Biochemist: The target is the calponin-homology domain of Dictyostelium discoideum gelation factor: NSPKAALLEWVRKQVAPYKVVVNNFTDSWCDGRVLSALTDSLKPGVREMSTLTGDAVQDIDRSMDIALEEYEIPKIMDANDMNSLPDELSVITYVSYFRDYAL

The starting nanobody is: EVQLLESGGGEVQPGGSLRLSCAASGFTSDTYVDSWYRQAPGKQREWVSTITTNGRTYYAESVKGRFTISRDNAKNTLYLQMSSLRAEDTAVYYCARFERYRDGGYPGFRFVWGQGTLVTVKP

This is the structural model for those sequences.
Amino acid sequence: NSPKAALLEWVRKQVAPYKVVVNNFTDSWCDGRVLSALTDSLKPGVREMSTLTGDAVQDIDRSMDIALEEYEIPKIMDANDMNSLPDELSVITYVSYFRDYAL
Amino acid sequence: EVQLLESGGGEVQPGGSLRLSCAASGFTSDTYVDSWYRQAPGKQREWVSTITTNGRTYYAESVKGRFTISRDNAKNTLYLQMSSLRAEDTAVYYCARFERYRDGGYPGFRFVWGQGTLVTVKP
Repeated sequence: NSPKAALLEWVRKQVAPYKVVVNNFTDSWCDGRVLSALTDSLKPGVREMSTLTGDAVQDIDRSMDIALEEYEIPKIMDANDMNSLPDELSVITYVSYFRDYAL
Repeated sequence: EVQLLESGGGEVQPGGSLRLSCAASGFTSDTYVDSWYRQAPGKQREWVSTITTNGRTYYAESVKGRFTISRDNAKNTLYLQMSSLRAEDTAVYYCARFERYRDGGYPGFRFVWGQGTLVTVKP
């Protein structure tokens, strides 16, 4: 298994209770649902999925703010960039902060 | 063996400028994400800036408009141009690279960190 596949499988396990689908580190992240579920999975209740607005950029940015506040994960990506076909390694880098927090 | 070595730190007056350099050696990957972090005495390390593989740049709000990250791929060197320096910018500055690597044939991802360079902005 590649390290990308291992990280993706970890994300899938984290978000499985939220019934969101993750297939990659690019377009699966554009609508903010995966990031929001992942954010909540590390401390349930901090990013309730019922509060998502449907505005992807707003939803992504809120989740990034929460991750900064709760987990000290830096906003190394812009929400607009994640919404607009994000750079794969940048997404992997950002998601790796979440896994490091969980370990 | 991979290595990041920072240089360019020193003392400066408020409003002054410094350019930090980070020389990278031993890396074999051509795709990586480079960042600067800083740590002031008694505080946690904080993110300053990132430059991605495709050259996009991102900055912490506290440095936006004053600091510029750049990279010279031919020299394998990361830079942080700092201007309009303030007392609160006093810190040890670290460069970091996120990259894919192999360890015993087992691929992974890691951050590699430099040793740091001290920037002191006089009160």

How does it sit?

Structural biologist: Numbering sequentially along each chain, its CDR2 residues Arg56 and Tyr58 meet target Asp81, while framework Trp47 lies against target Pro74 to Ile76. Binder Val33, Phe98 and Phe109 gather around target Leu89, and binder Tyr37 hydrogen-bonds to target Tyr97. All structures and effects here come from computation, not experiment.

Biochemist: What does R56Q do?

Structural biologist: Predicted affinity is about the same, so the starting design stays. The salt bridge to target Asp81 becomes a hydrogen bond, which seems an adequate substitute here.

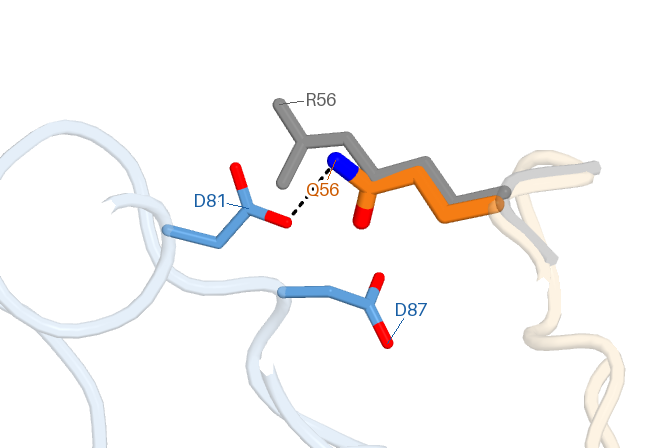
R56Q near target Asp81 and Asp87, with the old side chain gray, the new one orange and target residues blue. The close-ups each come from a single predicted structure, whose polar contacts are dashed; only those that persist from model to model count as bonds in the text.

Biochemist: And T53I+G108S?

Structural biologist: The pair is predicted to destabilize the complex greatly. Binder Thr53 in CDR2 and Gly108 in CDR3 only graze target Leu89 and Pro3, respectively. The new design has no reliable modelled placement, so contacts cannot explain the loss.

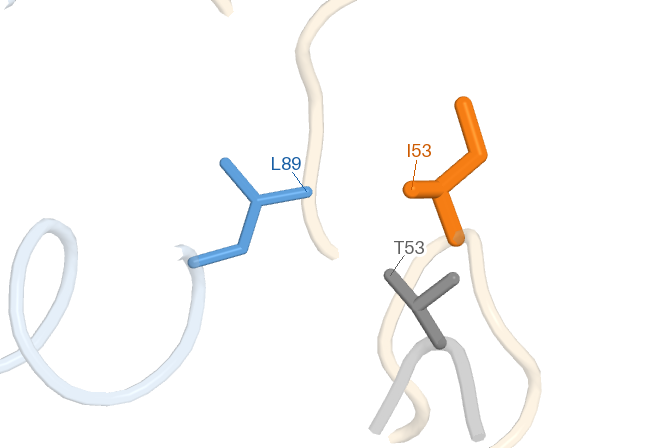
T53I beside target Leu89.

Biochemist: What about R56S+F98Y?

Structural biologist: Predicted affinity decreases. Originally, binder Arg56 pairs with target Asp81, and Phe98 in CDR3 rests on target Leu89, Ile92, Thr93 and Ser96. The new arrangement is uncertain, and neither change can be blamed alone.

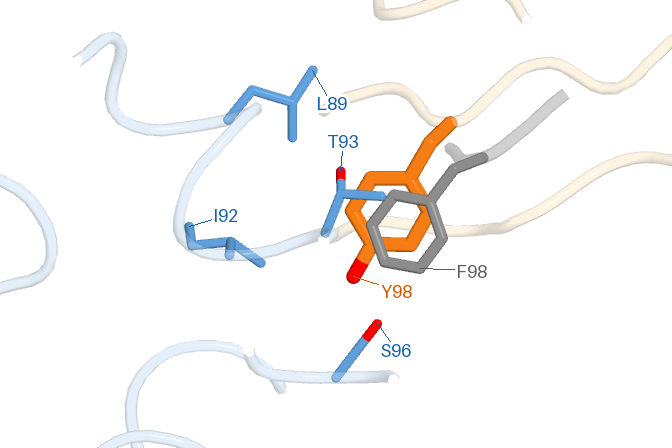
F98Y with target Leu89, Ile92, Thr93 and Ser96.

Biochemist: How does T52N+R56K fare?

Structural biologist: Predicted affinity increases greatly, making this the best design so far. Binder Thr52 hardly reaches target Ser90, whereas asparagine hydrogen-bonds to it and to the target's Ile76 backbone. Lysine forms salt bridges with target Asp78 as well as Asp81. Nearby, binder Thr53 gains a hydrogen bond to target Asp87, though binder Tyr58 loses its bond to Asp81. Both changes plausibly suit this polar, acidic patch, and they carry forward together.

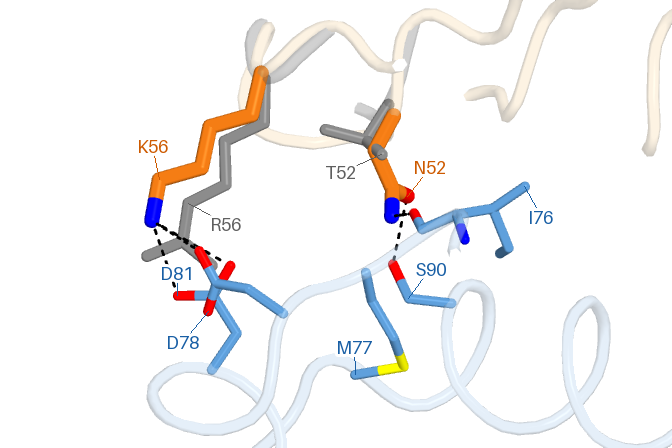
T52N+R56K, with the old binder overlaid on the new pose, near target Ile76, Asp78, Asp81 and Ser90.

Biochemist: What happens with G108D?

Structural biologist: It is predicted to stabilize the complex and is kept. Where glycine only brushes target Pro3, aspartate rests against it and hydrogen-bonds to target Ser2 and the Lys4 backbone. A carboxylate probably suits this helix start, where backbone NH groups are typically exposed.

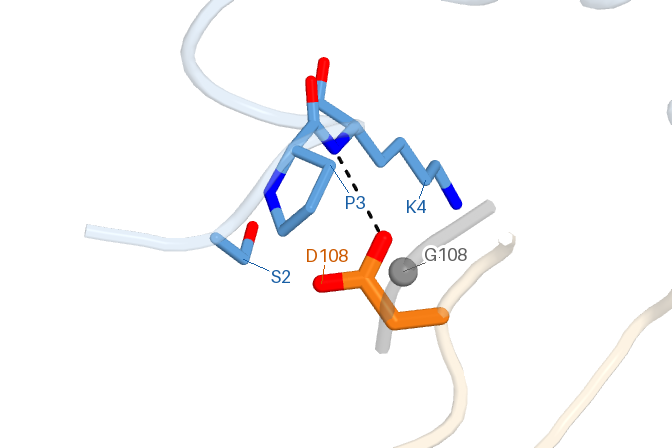
G108D beside target Ser2, Pro3 and Lys4.

Biochemist: And T53S?

Structural biologist: Predicted affinity decreases. Serine keeps the hydrogen bond to target Asp87 but loses threonine's packing against Asp87 and Leu89, suggesting that the methyl group matters.

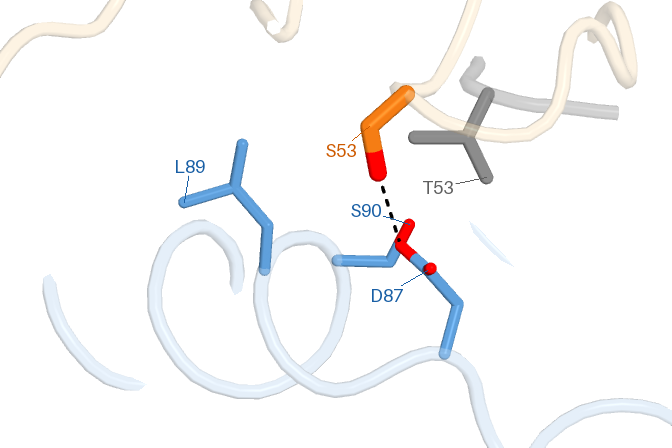
T53S with target Asp87, Leu89 and Ser90.

Biochemist: What does F98Y do by itself?

Structural biologist: It leaves predicted affinity essentially unchanged and is not kept. Tyrosine stays on target Leu89 and Thr93, exchanging contact with Ile92 for a hydrogen bond to Ser96, apparently an even trade.

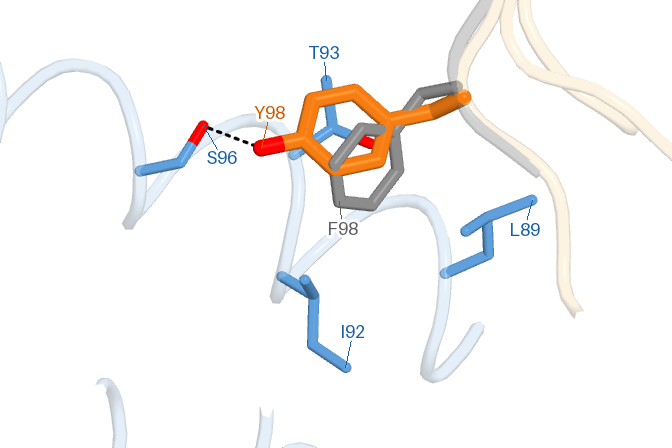
F98Y near target Leu89, Ile92, Thr93 and Ser96.

Biochemist: How about K56N?

Structural biologist: It is predicted to destabilize the complex severely. Asparagine scarcely reaches target Asp78 and Asp81, and both salt bridges disappear. Since neutral glutamine is tolerated in the starting design, length may matter alongside charge.

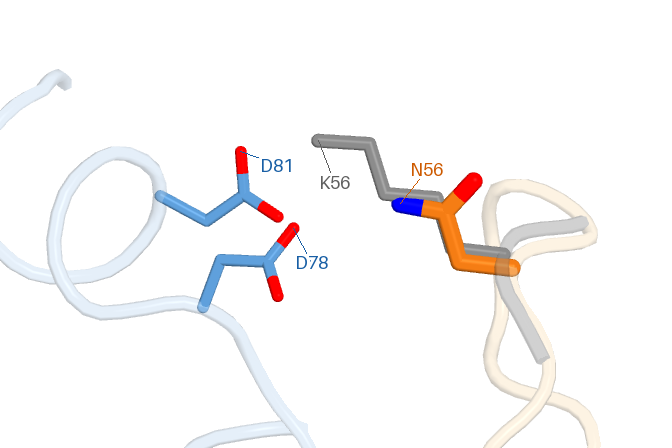
K56N facing target Asp78 and Asp81.

Biochemist: And F98V?

Structural biologist: Predicted affinity increases, so this joins T52N, R56K and G108D in the best design so far. Valine keeps contact with target Leu89 and Thr93 but gives up Ile92, while binder Phe111 gains contact with target Ser96. Its compact shape may let CDR3 settle better against this helix.

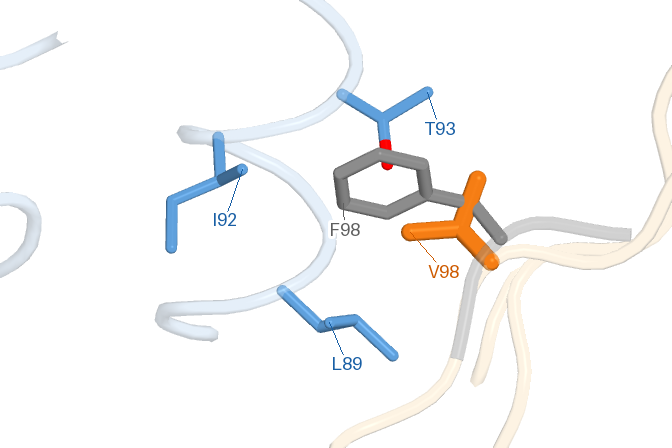
F98V with target Leu89, Ile92 and Thr93.

Biochemist: What follows from D108I?

Structural biologist: Predicted affinity decreases sharply. Isoleucine makes no lasting target contact, and the hydrogen bonds to target Ser2 and the Lys4 backbone vanish. Binder Phe109 also leaves target Pro3. This fits a site that prefers a hydrogen-bond acceptor.

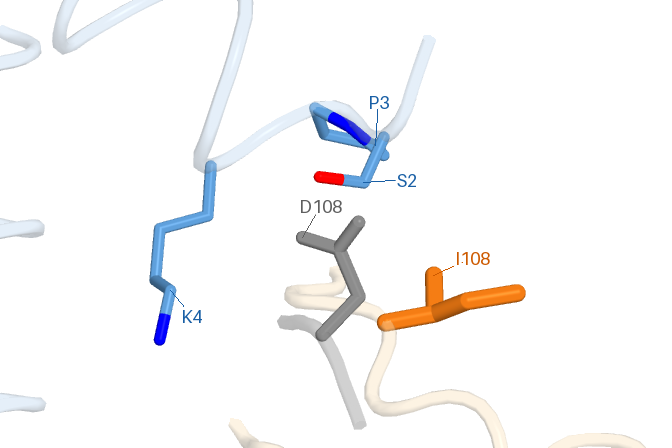
D108I near target Ser2, Pro3 and Lys4.

Biochemist: What about E99M?

Structural biologist: Predicted affinity holds about level, and glutamate stays. Either side chain at this CDR3 position only skims target Leu89, which may be why its chemistry matters little.

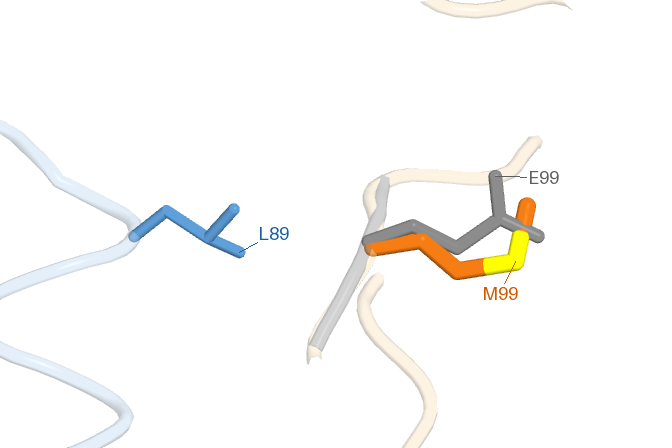
E99M beside target Leu89.

Biochemist: And T50I+Y58V?

Structural biologist: Together these CDR2 changes are predicted to destabilize the complex. Isoleucine adds target Pro74 and Tyr97 to threonine's contact with Ile76. However, tyrosine covers target Lys75 through Asp78 and hydrogen-bonds to Asp78, while valine reaches only Pro74 and Ile76. Binder Tyr37 also loses its bond to target Tyr97. Removing the tyrosine may be the cost, but the pair leaves that unresolved.

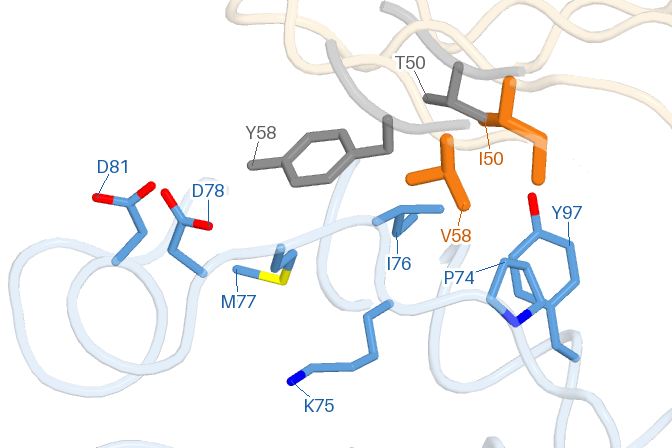
T50I+Y58V with target Pro74 through Asp78, Asp81 and Tyr97.

Biochemist: What does S35M do?

Structural biologist: Predicted affinity decreases. Both serine and methionine at this CDR1 position make only marginal contact with target Tyr97, so the contacts offer no clear explanation.

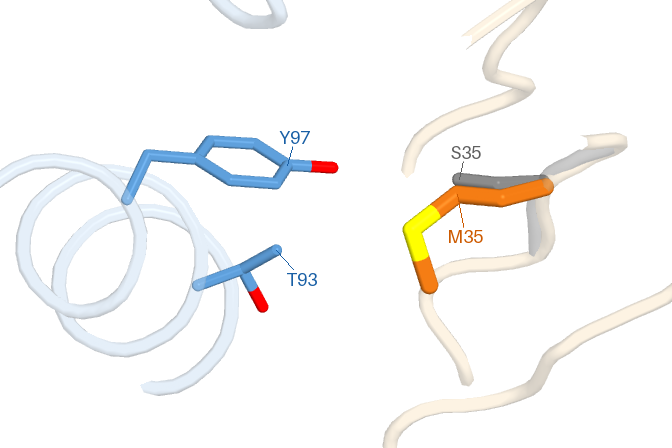
S35M near target Thr93 and Tyr97.

Biochemist: How does V98L fare?

Structural biologist: It is predicted to destabilize the complex greatly. Leucine keeps target Thr93 but shifts from Leu89 to Ile92. Despite new CDR3 contacts, binder Asn54 and Tyr58 lose hydrogen bonds to target Asp81 and the Asp78 backbone, respectively. Since the larger phenylalanine and tyrosine are tolerated, shape probably matters more than size.

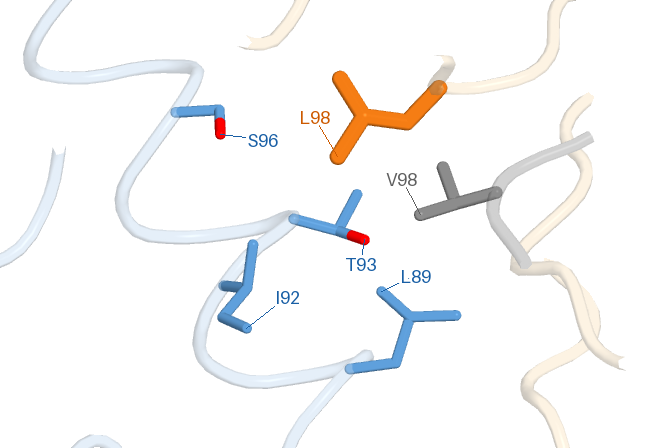
V98L among target Leu89, Ile92, Thr93 and Ser96.

Biochemist: And N54P?

Structural biologist: Predicted affinity decreases. Proline lies against target Asp87 but lacks asparagine's hydrogen bond to Asp81. Binder Asn52 also loses its bond to target Ser90, perhaps because the rigid ring reshapes CDR2.

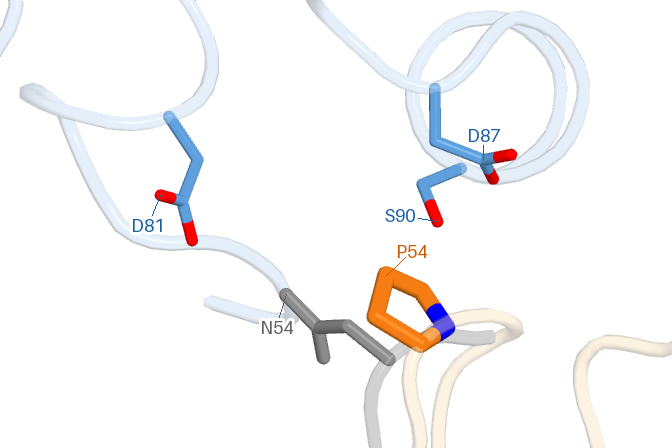
N54P with target Asp81, Asp87 and Ser90.

Biochemist: What happens with V33L?

Structural biologist: This CDR1 change is predicted to destabilize the complex. Leucine keeps target Leu89 but swaps Thr93 for Ser90, and binder Asn52 and Asn54 lose their hydrogen bonds to the target. The longer side chain may crowd CDR2.

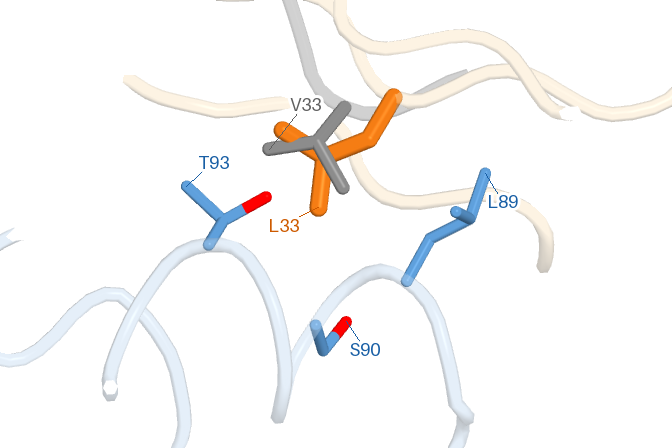
V33L beside target Leu89, Ser90 and Thr93.

Biochemist: What about T31D+N54R?

Structural biologist: Predicted affinity decreases. Position 31 in CDR1 remains at the fringe of target Leu89. Arginine replaces the bond to target Asp81 with one to the Leu85 backbone and rests on Asp87, while binder Asn52 loses its hydrogen bonds. A disturbed CDR2 is a plausible cause, though neither change is isolated.

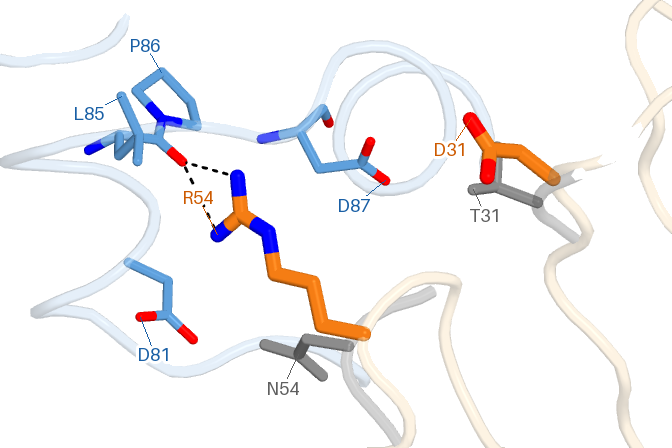
T31D+N54R near target Asp81, Leu85, Pro86 and Asp87.

Biochemist: Which design is best overall?

Structural biologist: T52N+R56K+F98V+G108D, which has a confidently modelled interface and much higher predicted affinity than the start. Its sequence is: EVQLLESGGGEVQPGGSLRLSCAASGFTSDTYVDSWYRQAPGKQREWVSTINTNGKTYYAESVKGRFTISRDNAKNTLYLQMSSLRAEDTAVYYCARVERYRDGGYPDFRFVWGQGTLVTVKP

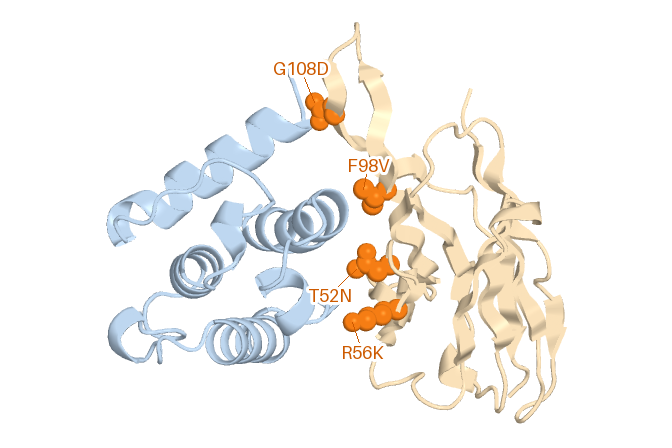
The final complex, with the target pale blue, the binder pale orange and side chains that differ from the start as orange spheres.

Biochemist: So what does this target want from a binder?

Structural biologist: The predictions favor a polar CDR2, with a long, positive Lys56 for target Asp78 and Asp81. They also favor hydrogen bonds from binder Asn52 to target Ile76 and Ser90, from binder Thr53 to target Asp87, and from binder Asn54 to target Asp81. Aromatic binder Trp47 and Tyr58 cover the target loop around Ile76, although their separate contributions are untested.

Against target Leu89 and Thr93, the predictions prefer compact, beta-branched valines at binder positions 33 and 98. At the helix start by target Ser2 to Lys4, they prefer an acceptor such as binder Asp108.

On the binder, they disfavor leucine at 33 or 98, methionine at 35, serine at 53, proline at 54, a short neutral residue at 56 and a hydrophobic one at 108. New contacts tend not to raise predicted affinity when they come at the expense of the CDR2 hydrogen-bond network.